The target is the tRNA (N6-threonylcarbamoyladenosine(37)-N6)-methyltransferase TrmO from the Asgard group.

Target sequence: MVIDYFEIVPVGFVRKEKEETWIEILEKYRDALLYLDRFSHIITLWWISEKDNKNDRSILQAKAMIRNATREPPISGIFATRAPVRPNPIGLTIVKLLKIEGNKIYIDRTDAFDNTPIIDIKPYIPKSDCILNTTLPDYFKPLSEKRIE

Starting minibinder sequence: SEEYSKDMIKTKLRVIIMVLSESPSEKSKAMKRELEELLKKSDKMGPEEFDDKLFEIMEKYMEKDPDGEFVLVLPQELVEKVRKFLEKFEKEQQ

Predicted structure:
């Protein structure tokens, strides 16, 4: 059997007010927060609502534009990029968990806009999530070597 | 990896302008016009001003990943044609 689609529902929403950013978890999922604040960092998966349209979701290939690359990046498959336009516009952001008060998870920062749906949260666990000594295409690495004249 | 010169960047921009010329979208046409204006004025700019204006154009017209890198998105029906053009151009630059 091939599954053509399946449901994903929001579990919460990004809230931004003044200098504070938090994820407001829907009341029905509040119990899922138990002991999450024992982790200093969490992985957030969010829905990039502004890219949830037919044209943006049809993008399967694109060209990276890396300013200080030593080799011009080719056109590649969209999965070989982290562009927000893609079949399922899911954002992935690792954030510092500052505190939890009720159904609110206070975090340091996110690129997600205010009122962005959160579709899942996982604790960041270095043994599982940190992989050192990886290989990347030669044009991709310059993020750690910022453009310096 | 070495520092890019302003001339090397201008050469890459001319290739991007040629790629944008293949796209019928208004977004591509607008980006093309702004890049052409930047190139026209570039000899009267210092490197920092040139880079800042280029960054503004890219931020306005391109997709940006979470790490701040830009991605140029084209109509998907043009991708194969553009890919072949870029491959040919890269060979001729060697």
């Amino acid at each position: 059997m091939v599954i053509d689609y399946f449901e994903i529902v929001p579990v919460g929403f990004v809230r931004k007010e003044k200098e504070e950013t938090w994820i407001e978890i829907l009341e029905k999922y509040r119990d899922a927060l138990l002991y999450l604040d024992r982790f200093s960092h969490i992985i957030t998966l969010w829905w990039i609502s502004e890219k949830d349209n037919k044209n943006d979701r049809s993008i399967l290939q694109a060209k990276a534009m890396i300013r200080n690359a030593t080799r011009e990046p080719p056109i590649s498959g969209i999965f070989a990029t982290r562009a927000p336009v893609r079949p399922n516009p899911i954002g992935l952001t690792i954030v510092k968990l500052l505190k939890i008060e009720g159904n609110k998870i206070y975090i340091d920062r996110t690129d997600a806009f205010d009122n962005t749906p959160i579709i899942d949260i996982k604790p960041y666990i270095p043994k599982s999530d940190c992989i050192l000594n990886t290989t990347l295409p030669d044009y991709f690495k310059p993020l750690s070597e910022k453009r310096i004249e | 990896s070495e520092e890019y010169s302003k001339d090397m960047i201008k050469t890459k921009l001319r290739v991007i302008i040629m790629v944008l010329s293949e796209s019928p979208s208004e977004k591509s046409k607008a980006m093309k016009r702004e890049l052409e204006e930047l190139l026209k004025k570039s000899d009267k700019m210092g490197p920092e001003e040139f880079d800042d204006k280029l960054f503004e154009i890219m931020e306005k017209y391109m997709e940006k990943d979470p790490d701040g890198e830009f991605v140029l998105v084209l109509p998907q029906e043009l991708v194969e044609k553009v890919r072949k053009f870029l491959e040919k151009f890269e060979k001729e630059q060697q």

All structures and effects on binding described here are inferred by computation, not measured.

The first candidate carries L74I and is a far better predicted binder than the starting design, which has no reliably modelled complex. Binder Ile74, in a loop, packs against target Ala62 and Ile75 and makes a backbone hydrogen bond with target Gln61. Isoleucine branches closer to the backbone than leucine, which may favor the extended shape this pairing needs. This candidate becomes the working design.

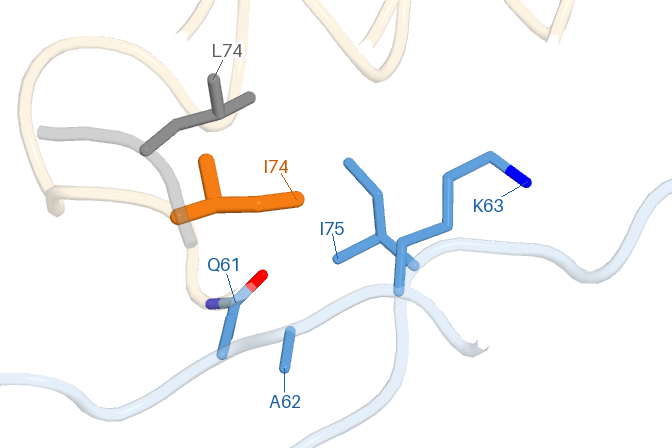
L74I is shown with the old side chain in gray, the new one in orange, and target Gln61, Ala62, Lys63 and Ile75 in blue. Here and below, any dashes link polar atoms that lie close in one sampled model; only those that persist from model to model count as bonds in the text.

V15N/F55V is predicted to be strongly deleterious and is discarded. In the working design, Val15 in helix 1 rests against target Lys63, while binder Phe55 in helix 3 lies against target Met65 and Arg67. The candidate has no dependable binding geometry, perhaps because both changes remove nonpolar surface.

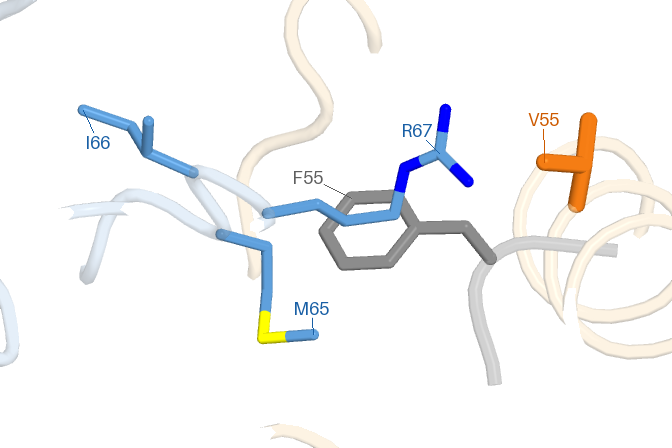
F55V is shown beside target Met65, Ile66 and Arg67.

L86M, in helix 4, is predicted to be neutral. Binder Leu86 contacts target Lys63 and Ile75, and methionine keeps the first while trading the second for target Pro74. Elsewhere, binder Asp67 gains a salt bridge to target Arg147. A flexible nonpolar side chain of similar size seems an even exchange, and the working design keeps leucine.

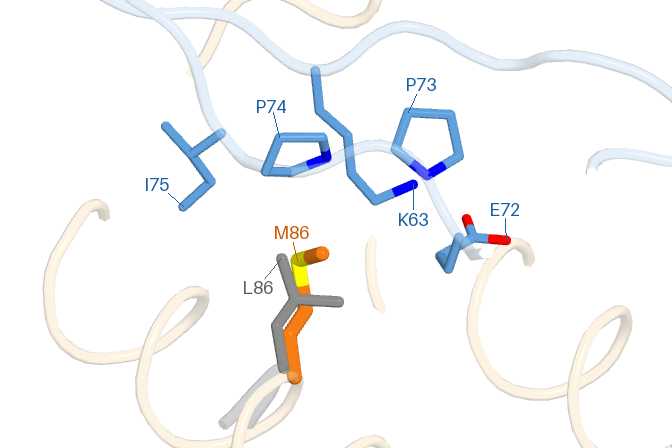
L86M is shown with target Lys63, Pro74 and Ile75.

D52T/L86Y gives a poorer predicted binder and is not kept. In helix 3, the salt bridge from binder Asp52 to target Arg67 becomes a hydrogen bond from threonine. Binder Tyr86 leaves target Lys63 and Ile75 for target Glu72, which loses its salt bridge to binder Lys12. Either the lost charge pairs or the displaced packing could be responsible.

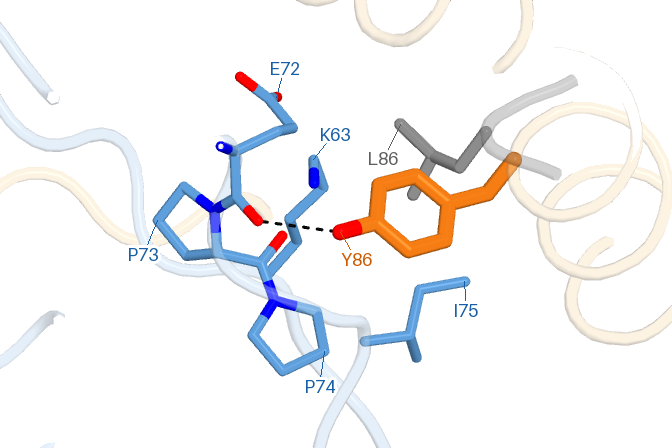
L86Y appears alongside target Lys63, Glu72 and Ile75.

The candidate with P66E/V73P is a far poorer predicted binder and is dropped. Binder Pro66, in a loop, originally contacts target Arg82, and Val73 in the binder's strand packs against target Ile59 and Val85. After the changes, no complex can be modelled with confidence. Proline lacks a backbone amide hydrogen and suits strands poorly, making V73P a plausible cause, though it is not tested alone.

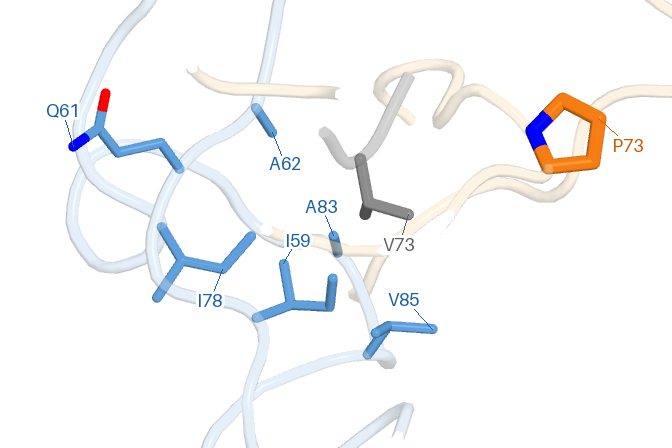
V73P is overlaid on the working design near target Ile59, Ala83 and Val85.

For M8K/V71P, the prediction is strongly deleterious, and the working design stands. Binder Met8 in helix 1 contacts target Ala69, Arg71 and Glu72, while binder Val71 contacts target Thr81 and Ala83. The candidate cannot be placed reliably on the target. A proline may distort the strand, or the new lysine may be repelled by target Arg71.

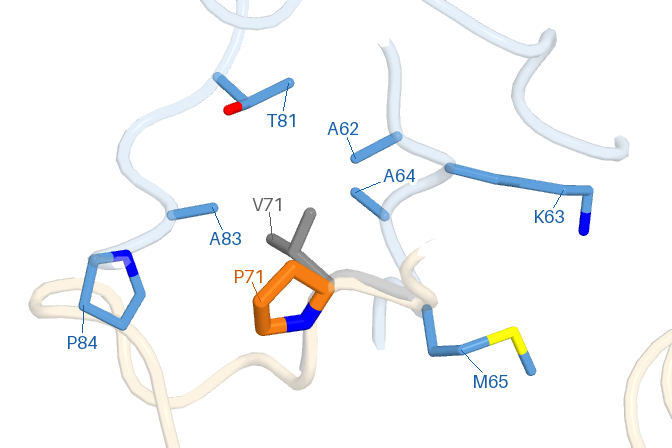
V71P is shown with target Ala64, Thr81 and Ala83.

F55I/E63P is predicted to be deleterious and is set aside. Binder Ile55 still reaches target Arg67 but loses the contact that phenylalanine makes with target Met65. Replacing binder Glu63, in a loop, removes a salt bridge to target Lys51, and proline supplies no lasting contact. The bridge between binder Lys12 and target Glu72 also disappears, so packing and charge pairing may both suffer.

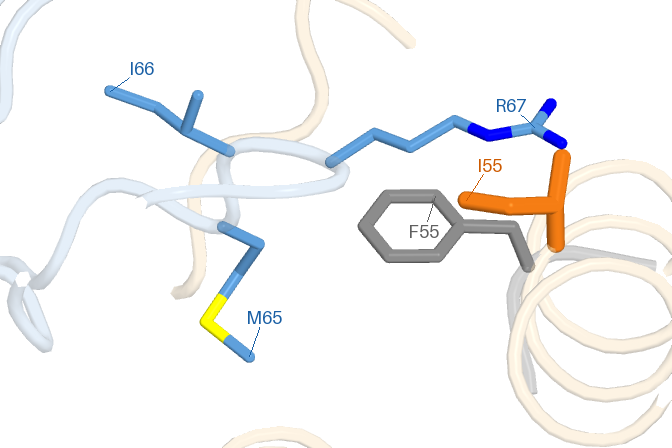
F55I appears next to target Met65, Ile66 and Arg67.

P75Y yields a far poorer predicted binder and is rejected. Binder Pro75 only grazes target Ile59, so its contacts do little to explain why the candidate has no trustworthy complex. Proline may hold the loop in shape beside binder Ile74, or tyrosine may be too large here.

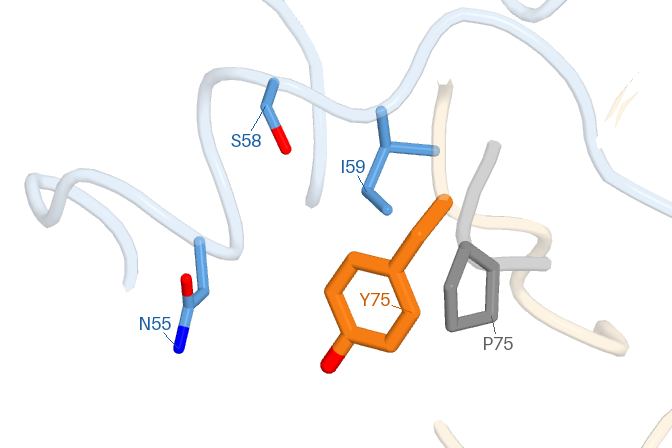
P75Y is shown near target Asn55, Ser58 and Ile59.

K12T/F70L is predicted to be deleterious and is not adopted. Threonine preserves the packing of binder Lys12, in helix 1, against target Met65, but reduces the salt bridge with target Glu72 to a hydrogen bond. Binder position 70 keeps its backbone hydrogen bond to target Met65 with either side chain. Binder Met62 and Glu63 gain packing contacts, while binder Val71 loses target Thr81. The missing charge pair is a likely, though unproven, cause.

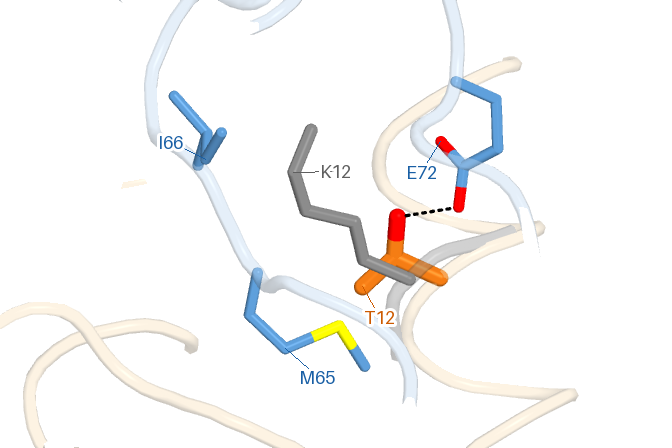
K12T is shown with target Met65, Ile66 and Glu72.

D51R/E69I produces a better predicted binder, which becomes the working design. In the strand, binder Glu69 has no persistent target contact, whereas isoleucine packs against target Phe140. Binder Val15 also gains contact with target Met65. In helix 3, binder Arg51 packs against target Arg67 but replaces a salt bridge with two neighboring positive charges. The added nonpolar contacts may outweigh that repulsion, although the two changes are not separated.

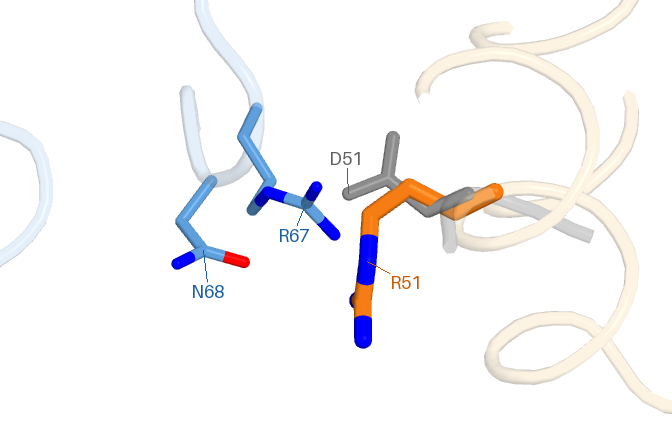
D51R appears beside target Arg67 and Asn68.

With F55H/D67N, the candidate is a poorer predicted binder and is discarded. Binder Phe55 spans target Met65, Ile66 and Arg67, but the more polar histidine retains only the arginine. Binder Asp67, in a loop, gives up its salt bridge to target Arg82, and asparagine merely brushes that residue and target Leu143. Binder Val15 also loses target Met65. These losses apparently exceed any relief from binder Arg51 no longer lying close to the charge of target Arg67.

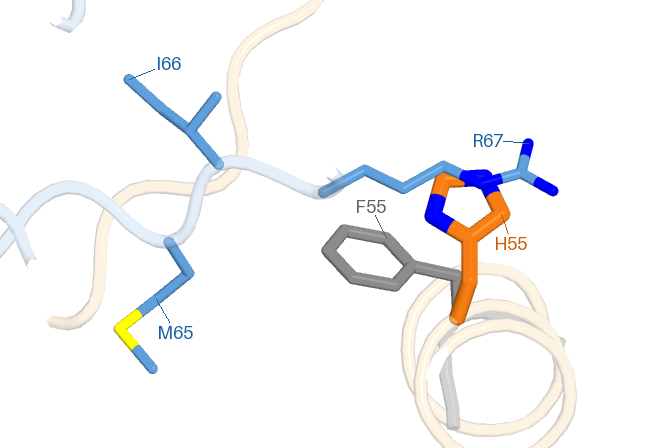
F55H is shown against target Met65, Ile66 and Arg67.

K12R/V15A is predicted to be neutral, leaving the working design unchanged. Binder Arg12 keeps the salt bridge to target Glu72 and exchanges packing on target Met65 for a hydrogen bond to the backbone of target Ile66. Binder Ala15 does not reach target Met65, and binder Met8 and Val71 each shed some packing. The preserved charge pair and new hydrogen bond may compensate.

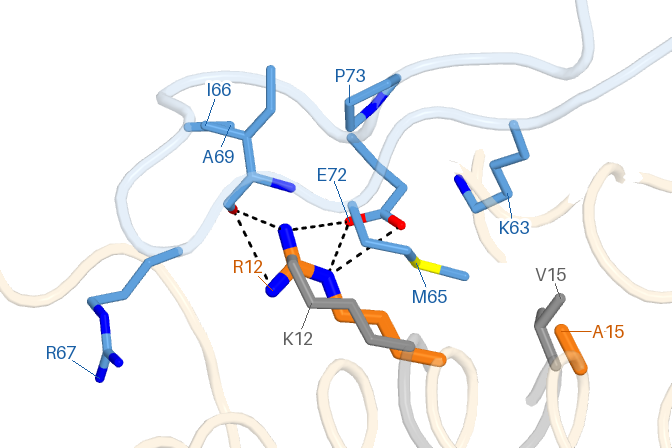
K12R/V15A is shown with target Lys63, Met65, Ile66 and Glu72.

L86W makes a poorer predicted binder and is not retained. Like tyrosine before it, binder Trp86 contacts target Glu72 instead of target Lys63. Binder Tyr4 gains contacts with target Ile66 and Arg67, but binder Met8 and Val15 lose target Arg71 and Met65, respectively. Since methionine is tolerated, a bulky ring probably fits this site less well than a slimmer chain.

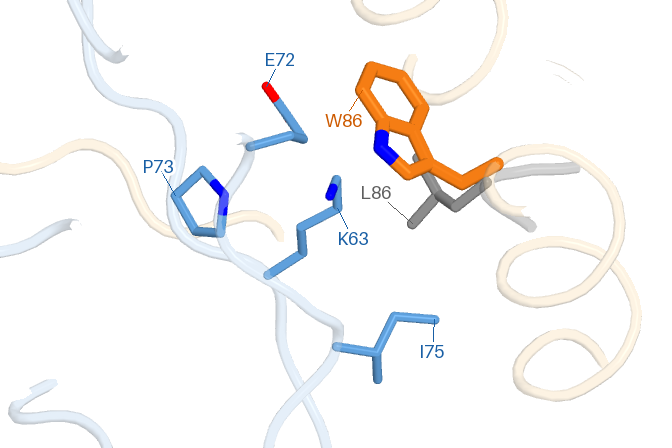
L86W appears with target Lys63, Glu72 and Ile75.

Y4L/V71N is predicted to be beneficial, and both changes enter the working design. Binder Tyr4, in a loop, hydrogen bonds to the backbone of target Thr70, whereas leucine has no stable contact. Binder Asn71 keeps valine's packing against target Ala83 but not Thr81, and binder Val15 loses target Met65. These contacts do not explain the improvement.

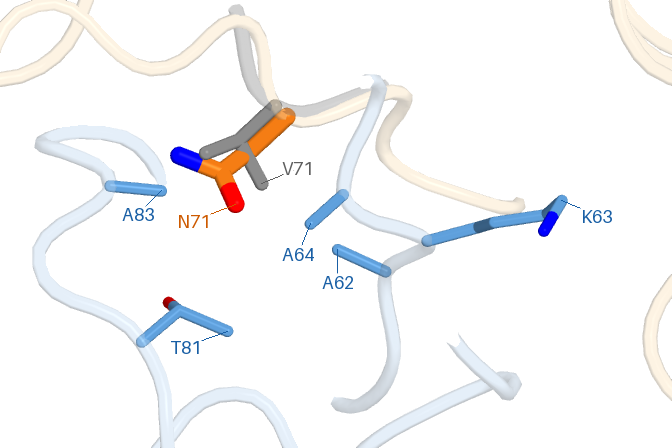
V71N is shown near target Ala64, Thr81 and Ala83.

The V15E/G68H candidate is a far poorer predicted binder and is dropped. Beforehand, binder Val15 only skims target Lys63, and binder Gly68, in a loop, has no regular partner on the target. Afterwards, the binder's placement is uncertain altogether. The loop may need glycine's flexibility, or binder position 15 may tolerate polar side chains poorly.

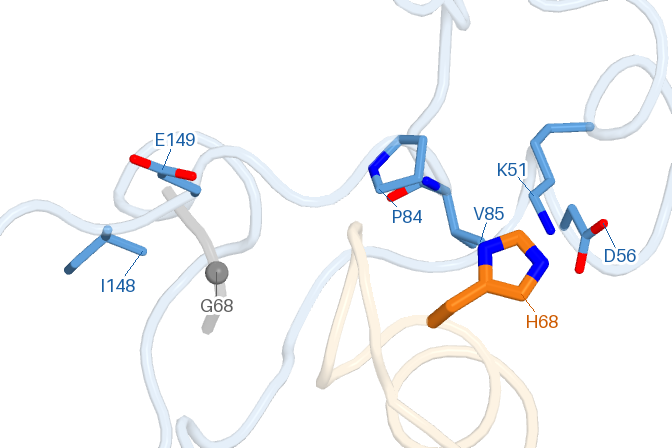
G68H is overlaid on the working design near target Lys51, Pro84 and Val85.

R51N/E56D gives a better predicted binder and is carried forward. Binder Arg51 packs against target Arg67 and hydrogen bonds to target Asn68, while asparagine makes only light contact with that arginine. Also in helix 3, binder Asp56 just reaches target Arg67, where glutamate has no steady contact. Relief of charge repulsion is a reasonable explanation, but either change could contribute.

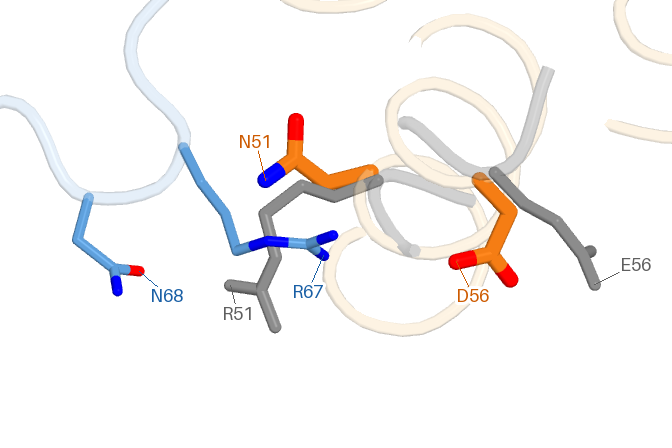
R51N/E56D is shown beside target Arg67 and Asn68.

For M18T/F89Y, the prediction is neutral, and neither change is kept. These binder positions, in helices 1 and 4, make no sustained target contact before or after. Elsewhere, binder Glu2 and Met8 gain contacts with target Glu72, and binder Asp56 forms a salt bridge to target Arg67, without evident benefit.

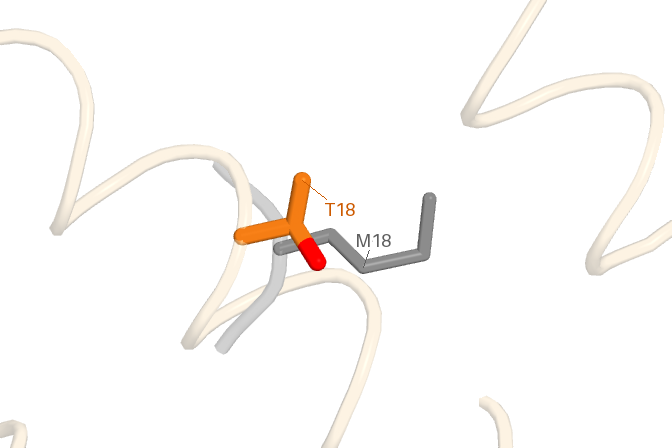
M18T is shown with no target residue close enough to be drawn.

The best design overall carries Y4L/D51N/E56D/E69I/V71N/L74I. It is a far better predicted binder than the start, and its interface is modelled with confidence.

Final sequence: SEELSKDMIKTKLRVIIMVLSESPSEKSKAMKRELEELLKKSDKMGPEEFNDKLFDIMEKYMEKDPDGIFNLVIPQELVEKVRKFLEKFEKEQQ

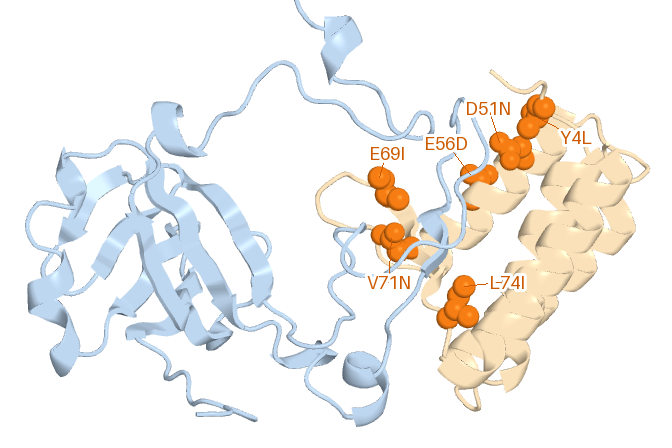
The final complex is shown with the target in pale blue, the binder in pale orange, and side chains that differ from the start as orange spheres.

The predictions favor a binder that pairs its backbone with the target's, through binder Phe70, Leu72 and Ile74 opposite target Met65, Lys63 and Gln61. Branched nonpolar side chains flank this pairing: binder Ile74 on target Ala62 and Ile75, binder Val73 on target Ile59 and Val85, and binder Ile69 on target Ala64, Ile66 and Phe140. Only for Ile74 is the predicted benefit isolated.

From the binder's helices, the predictions favor phenylalanine at 55, covering target Met65 through Arg67, and leucine or methionine at 86, against target Lys63. They also favor complementary charges: lysine or arginine at binder position 12 for target Glu72, binder Asp52 for target Arg67, and binder Glu63 for target Lys51. A neutral residue at binder position 51 appears preferable to a positive one.

The clearest things to avoid in the binder are tryptophan at 86 and tyrosine in place of Pro75. Paired changes also argue, less directly, against prolines in the strand, polar residues at 15, smaller or more polar replacements for Phe55, and removing the charge at 12, 52, 63 or 67.